Shaping an antibody interface against MKP1

An arginine on a strand of MKP1, a protein-tyrosine-phosphatase from Arabidopsis thaliana, lies where the heavy and light chains of this antibody Fv meet their target. Nearby runs a helix rich in aspartates. All structures and binding effects described here are computed, not measured.

Target sequence: ECSKVADHIYVGGDAVAKDKSILKNNGITHILNCVGFICPEYFKSDFCYRSLWLQDSPSEDITSILYDVFDYFEDVREQSGRIFVHCCQGVSRSTSLVIAYLMWREGQSFDDAFQYVKSARGIADPNMGFACQLLQCQKRVHA

Starting antibody: VH: EVQLVESGGGLVQPGRSLRLSCTASGFTFGDYAMDWVRQAPGKGLEWVAEIRSKAYNYATYYAESVKGRFTISRDDSKSIVYLQMNSLRTEDTALYYCTRERPFQYYFDYWGKGTTVTVSS VL: DIQMTQSPSSVSASVGDRVTITCRASQSIRSYLNWYQQKPGKAPKLLIYKASSLQSGVPSRFSGSGSGTDFTLTISSLQPEDFASYFCQQGYSTPWTFGGGTKVEME

Predicted starting complex, target first:
Amino acid sequence: ECSKVADHIYVGGDAVAKDKSILKNNGITHILNCVGFICPEYFKSDFCYRSLWLQDSPSEDITSILYDVFDYFEDVREQSGRIFVHCCQGVSRSTSLVIAYLMWREGQSFDDAFQYVKSARGIADPNMGFACQLLQCQKRVHA
Amino acid sequence: EVQLVESGGGLVQPGRSLRLSCTASGFTFGDYAMDWVRQAPGKGLEWVAEIRSKAYNYATYYAESVKGRFTISRDDSKSIVYLQMNSLRTEDTALYYCTRERPFQYYFDYWGKGTTVTVSS
Amino acid sequence: DIQMTQSPSSVSASVGDRVTITCRASQSIRSYLNWYQQKPGKAPKLLIYKASSLQSGVPSRFSGSGSGTDFTLTISSLQPEDFASYFCQQGYSTPWTFGGGTKVEME
């Protein structure tokens, strides 16, 4: 399912990433593929792709790339585009990046940003390592 | 201050090999993709190769003209990017620049001074 | 591959002149177009990224515009240090490709 989780940000799994009509119907212009080692750029001629290689593992370092992801989300917003952020199921990796963005952009605590994303996408469930990392970097991203 | 310093260029005969190095400083090297861009004498700029950061599983990409002959690699612990150039041809003669690639934006914000490779009989 | 076509290939100009250089992409690259300056014997230097964003330290007389396929670099009042070659480059998708360059030289 393709969930609108912020004004210009949509989240889903690989099933949506493979479906050009769902992407087009939601006005998607850009794609952030969190699982470039598994999912290819399915429609390279139709959308602008950027890819990450994130494992859904508590030991995966998510914080080192956050500001690059924030810059990309802001770039899409400034272009009046819509970005689709996906991993395999749209549960942990993709939702963690959006939660981090809301913490940074809105000044929200991790808990508040998580609840906001979860209200839009009920299956959102960052793994414990991602959750801990976002809690630990909260002061840095609120600066 | 961001610095990129290339070395390893020289004069070689066709068919031989060279290894270029680029030592980086002044930034968190492991967060960036690194590229080689070359410029033949009196000519424009040609992208040669890219190696992505750890977040992209160190993926490598090559211009068609060098694919199969050149290998880009990096050592994040030493902040060095390499270009191994095998089976060199006269058309590989160029000034080779090391560049830093801005993540997700794909622009080359810092360039080294370059190292010259001359391939001639 | 995305082909980048620059024009003119060269332009003769005087200090104080307004100089305009164009770059055309073979397909839409949205705003992912970058401009570089290269002075004789020197490495290229980033001037503008994302079509219109000025890199830190670049004088405000440089500006970029355009989106989609057609892009323009403008130097509002040419200075002596601006005689150089200028290159566009697309950052939309690999392979990263450059335009052929435009040489700005003293008349």

Heavy- and light-chain residues carry the prefixes H: and L:, target residues carry none, and numbering is sequential along each chain. At the start, H:Phe104 of CDR-H3 nestles among Leu32, Arg50, Leu52, Val69 and Tyr72. Its backbone hydrogen-bonds to Arg50, as do those of L:Gly91 and L:Tyr92. Salt bridges join H:Arg102 to Asp71 and L:Lys50 to Asp75. Each variant is built on, and compared with, the best design so far, called the incumbent.

1. H:Tyr106Trp with L:Arg30His presumably makes the binder inferior to the starting design. In CDR-H3, the larger tryptophan stays against Arg50 and also reaches Tyr72 and Asp75. In CDR-L1, histidine still rests on Thr29 and His30 but lacks the long arginine's hydrogen bond to Gln79. Elsewhere, H:Arg102 switches from Asp71 to Asp68, and H:Phe104 loses its backbone bond to Arg50. New light-chain bonds to Gln79 and Phe47 apparently do not compensate, and neither substitution is kept.

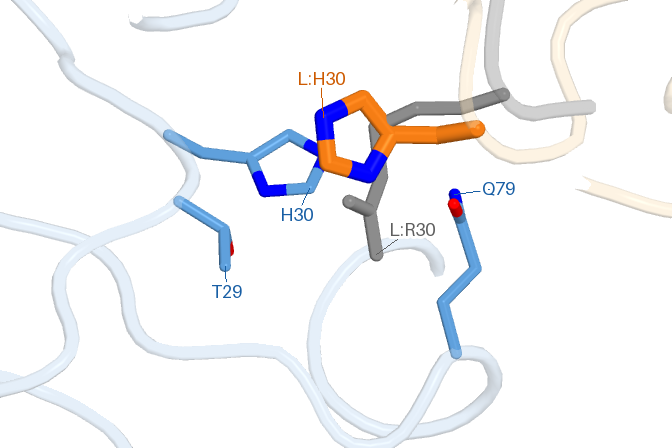
L:Arg30His beside Thr29, His30 and Gln79, with the old side chain gray, the new one orange and target residues blue. Dashes in these pictures mark polar contacts in a single prediction; the text counts only contacts that most of the models share.

2. Should H:Pro103Tyr and H:Gln105His be made, recognition of the target is predicted to improve. Both sit in CDR-H3, facing the acidic helix. Where glutamine only grazes the surface, histidine hydrogen-bonds to Asp71 and leans on Asp75. Tyrosine makes less contact with Asp68 than proline does. It is tempting to credit the histidine, but a paired change cannot establish that. This variant becomes the incumbent.

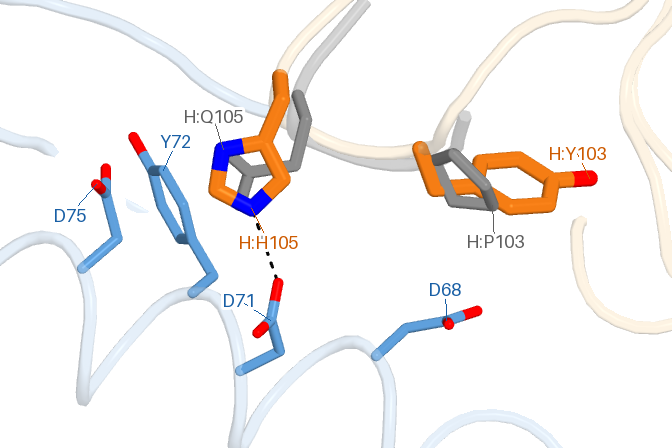
H:Gln105His and H:Pro103Tyr with Asp68, Asp71, Tyr72 and Asp75.

3. For the reversion H:Tyr103Pro, the computed verdict is an impaired binder. Proline restores closer contact with Asp68, and H:Arg102 and H:Tyr106 gain polar contacts. However, H:Phe104 loses its backbone bond to Arg50, and H:His105 comes away from Asp75. Proline restricts the backbone, so tyrosine may help through the loop shape it allows more than through anything it touches. The tyrosine stays.

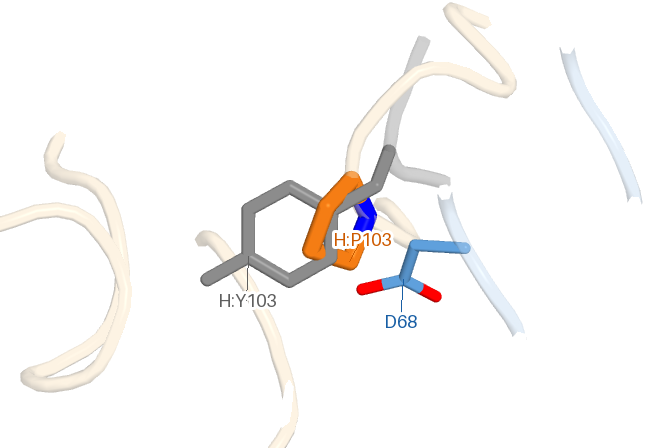
H:Tyr103Pro next to Asp68.

4. Predicted affinity following H:Lys54Arg and H:His105Gln turns out about unchanged. Neither lysine nor arginine at this CDR-H2 position engages the target steadily. Glutamine replaces histidine's contacts with a hydrogen bond to Asp75, plausibly an even trade between neighboring carboxylates. The incumbent stands.

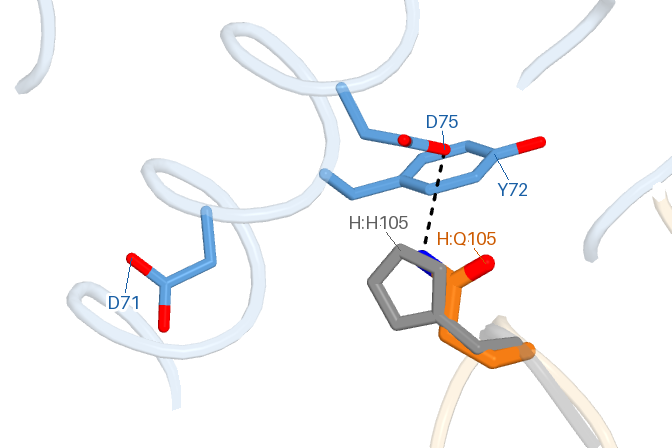
H:His105Gln facing Asp71, Tyr72 and Asp75.

5. Given H:His105Phe, the antibody is expected to bind the target better. The hydrogen bond to Asp71 disappears, and the phenyl ring lies across Asp71, Tyr72 and Asp75. Even an acidic helix offers carbon surface, and covering it seems worth more here than the lost bond. This substitution, tested alone, is carried forward.

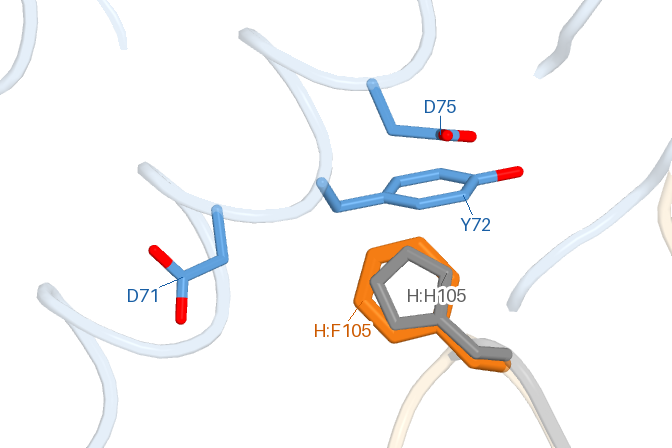
H:His105Phe alongside Asp71, Tyr72 and Asp75.

6. The variant with H:Asn57Tyr and L:Arg30Asn loses predicted affinity. In CDR-H2, tyrosine rests on Trp53 but gives up asparagine's hydrogen bonds to the Trp53 backbone and Glu60. In CDR-L1, the short asparagine only skims the target, whereas arginine lies along Thr29, His30 and Gln79 and bonds to the last. Both chains shed polar contacts, so either change could be responsible. Both are dropped.

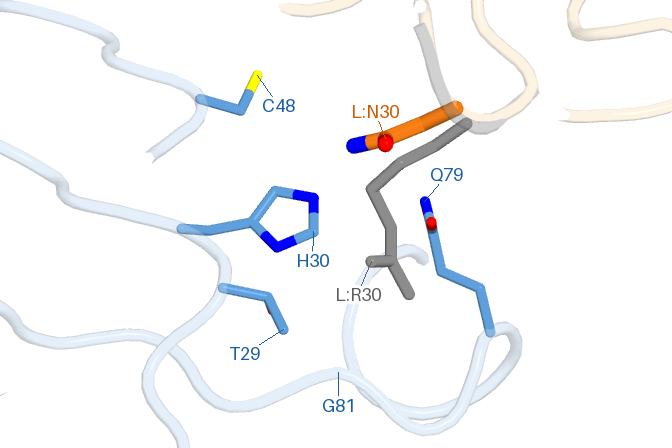
L:Arg30Asn with Thr29, His30, Cys48, Gln79 and Gly81.

7. Together, H:Asn57Gln, H:Ala59Ser and H:Phe105Gln make the modelled binder inferior to the incumbent. H:Gln57 keeps the bond to Glu60 but misses the Trp53 backbone, perhaps because its amide sits one carbon farther out. Serine touches Trp53 much as alanine does, while H:Gln105 hardly meets the helix that the ring covers. The losses at H:57 and H:105 are both plausible causes, and the incumbent remains.

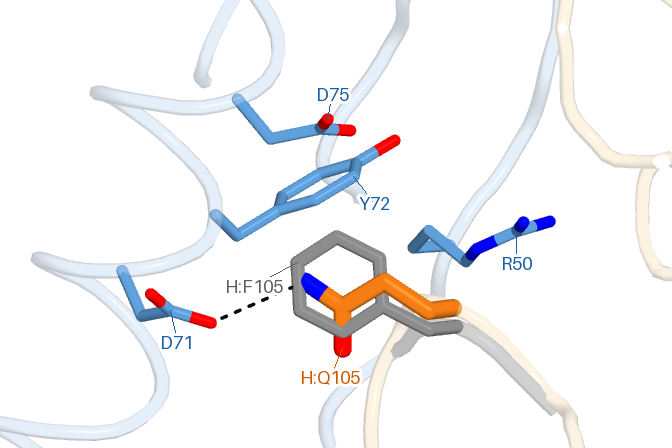
H:Phe105Gln with Arg50, Asp71, Tyr72 and Asp75.

8. Should H:Ala55Thr and H:Phe105Gln be made, recognition is predicted to deteriorate sharply. Threonine, like alanine, only brushes Ser64 and Ile65, yet its CDR-H2 neighbors loosen: H:Arg52 loses its bond to the Ser51 backbone, H:Tyr56 its contact with Asp68, and H:Asn57 its bond to Glu60. The branched threonine may disturb this loop while glutamine uncovers the helix, though their effects are not separated. Neither is adopted.

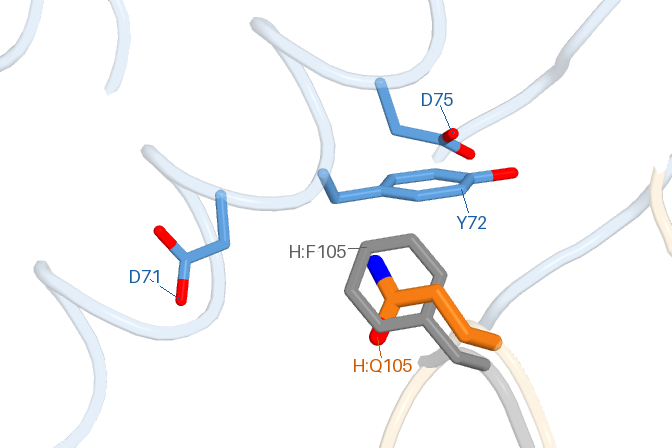
H:Phe105Gln near Asp71, Tyr72 and Asp75.

9. For L:Ser31Asn, the computed verdict is an equivalent binder. This CDR-L1 serine has no lasting contact with the target, and asparagine only just reaches Asp75 and Q79's side of the helix, while L:Tyr32 slips off Cys48. The position appears peripheral, and serine is retained.

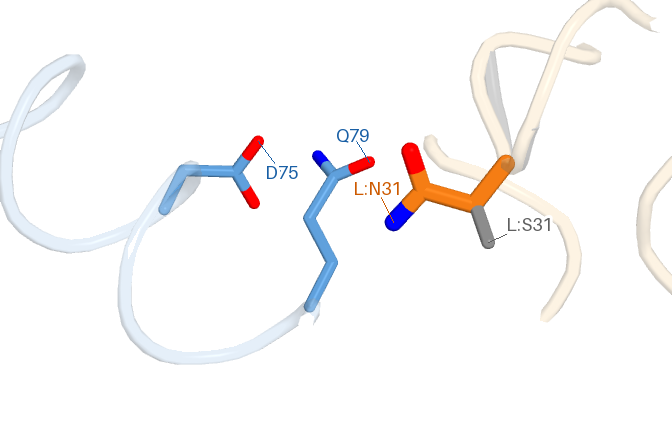
L:Ser31Asn beside Asp75 and Gln79.

10. Predicted affinity following H:Asn57His and L:Ser93Asn turns out higher. Histidine preserves the hydrogen bonds to the Trp53 backbone and Glu60 and lays its ring against both residues, a combination that neither tyrosine nor glutamine achieves. In CDR-L3, serine scarcely reaches Lys44, whereas asparagine bonds to the backbones of Lys44, Phe47 and Tyr49. Neighboring L:Tyr92 also settles onto Phe47. Either substitution may drive the gain, and both enter the incumbent.

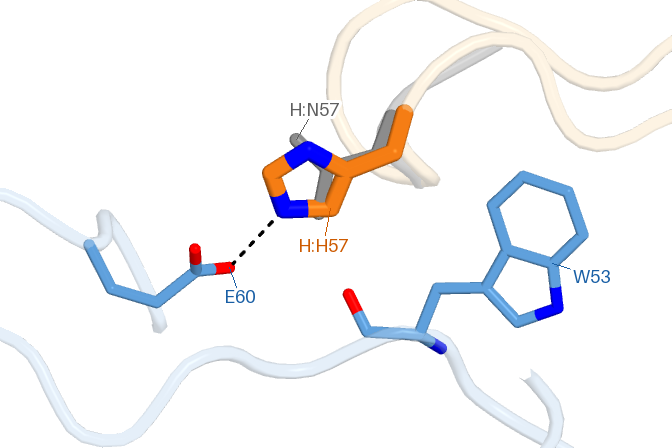
H:Asn57His with Trp53 and Glu60.

11. Given H:Phe105Tyr and L:Ser31Asn, the antibody is expected to bind much as before. Tyrosine keeps a ring on Tyr72 and Asp75 and adds hydrogen bonds to Asp71, while asparagine merely grazes Gln79. Meanwhile H:Tyr103, which touches Asp68 in the incumbent, loses that contact, and H:Phe104 parts from Leu52. The gains and losses may cancel, and the incumbent is kept.

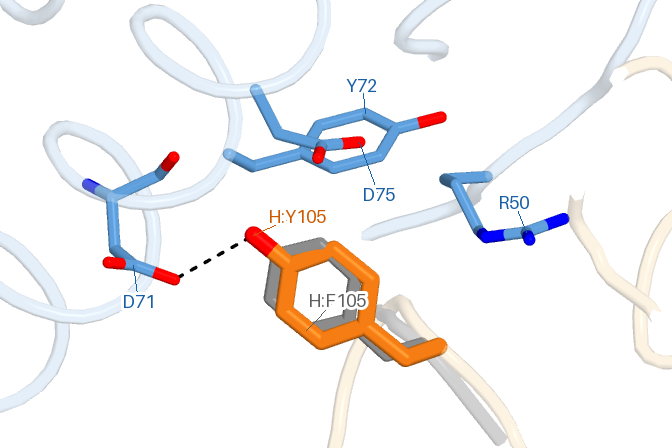
H:Phe105Tyr among Arg50, Asp71, Tyr72 and Asp75.

12. The variant with H:Arg102Tyr, L:Arg30Ser and L:Lys50Tyr loses a great deal of predicted affinity. It removes the side chains that form salt bridges from CDR-H3 to Asp71 and from CDR-L2 to Asp75, along with the arginine that bonds to Gln79. The resulting complex is too uncertain for new contacts to be read. Losing positive charge opposite an acidic surface is a reasonable explanation, but no single substitution can be blamed. All are discarded.

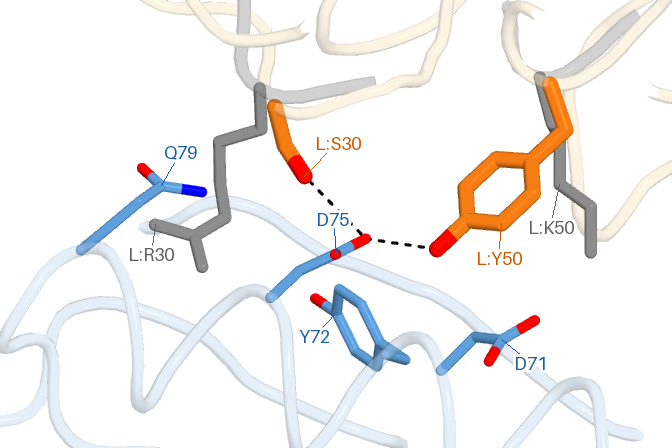
L:Arg30Ser and L:Lys50Tyr near Asp71, Tyr72, Asp75 and Gln79, with the old binder overlaid on the new pose.

13. H:Phe104Leu leaves predicted binding on par with the incumbent. Leucine keeps the backbone bond to Arg50 and still fits against Arg50, Asp68, Val69 and Tyr72, though it no longer reaches Leu52. L:Tyr32 gains contact with Tyr72 as L:Arg30 eases away from Gln79. This patch seems to accept hydrophobic bulk without requiring a ring. With no clear gain, phenylalanine stays.

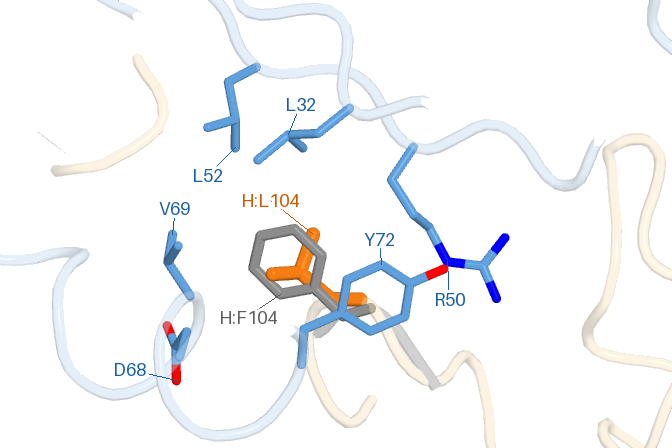
H:Phe104Leu amid Leu32, Arg50, Leu52, Asp68, Val69 and Tyr72.

14. Should H:Phe105Gln and L:Ser31Asn be made, recognition is predicted to continue essentially unaltered. Glutamine exchanges the ring's broad contact for a light touch on Arg50 and Asp75, and asparagine just skims Gln79. L:Tyr32 takes over from L:Arg30 in pressing against Gln79, and H:Tyr103 leaves Asp68. These contacts do not explain the tolerance. The substitutions from variant 10 may make the ring dispensable, or the accompanying changes in variants 7 and 8 may account for much of those losses. The incumbent is retained.

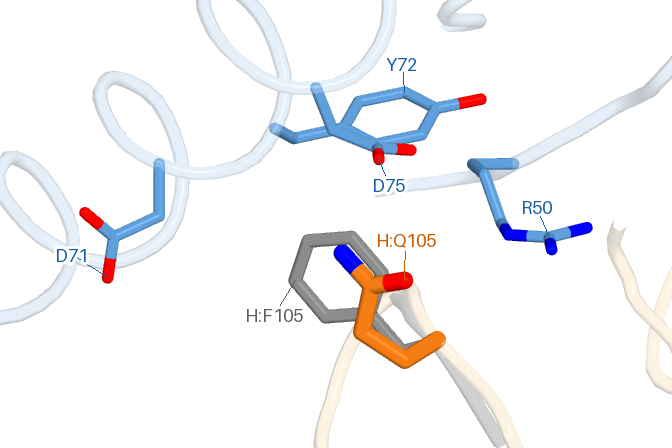
H:Phe105Gln opposite Arg50, Asp71, Tyr72 and Asp75.

The best design overall is variant 10, which carries H:Asn57His, H:Pro103Tyr, H:Gln105Phe and L:Ser93Asn relative to the start. It is predicted to bind far better than the starting antibody, and its interface is modelled with confidence.

Final antibody: VH: EVQLVESGGGLVQPGRSLRLSCTASGFTFGDYAMDWVRQAPGKGLEWVAEIRSKAYHYATYYAESVKGRFTISRDDSKSIVYLQMNSLRTEDTALYYCTRERYFFYYFDYWGKGTTVTVSS VL: DIQMTQSPSSVSASVGDRVTITCRASQSIRSYLNWYQQKPGKAPKLLIYKASSLQSGVPSRFSGSGSGTDFTLTISSLQPEDFASYFCQQGYNTPWTFGGGTKVEME

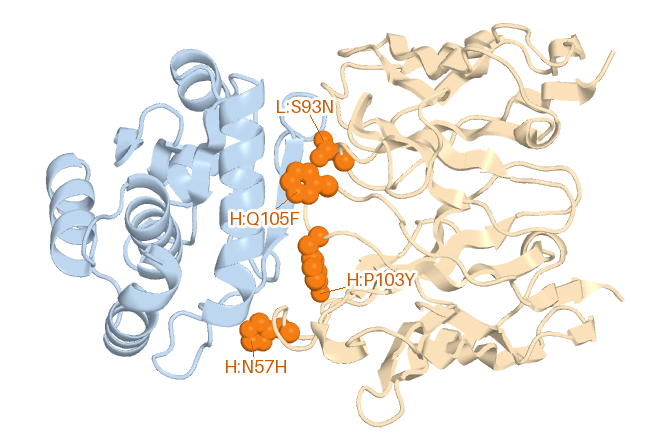
The whole final complex, with the target pale blue, the binder pale orange and side chains that differ from the start as orange spheres.

For this target, the predictions favor a bulky hydrophobic residue at H:104, either phenylalanine or leucine, with backbone hydrogen bonds from both chains gathered around Arg50. Beside it, they prefer tyrosine to proline at H:103. At H:105, phenylalanine outperforms histidine and tyrosine appears comparable, although glutamine is tolerated in the final background when paired with L:Ser31Asn.

Toward the edges, the favored design uses polar side chains that reach the target's backbone: histidine at H:57 and asparagine at L:93, which are supported only as a pair. It also keeps H:Arg102 and L:Lys50 opposite Asp71 and Asp75, and the long L:Arg30 against Gln79. Asparagine at L:31 offers no predicted advantage. The changes to avoid are proline at H:103 and, on the evidence of combined substitutions, stripping away the basic residues, shortening L:30, or disrupting the hydrogen bonds from CDR-H2 to Ser51, Trp53 and Glu60.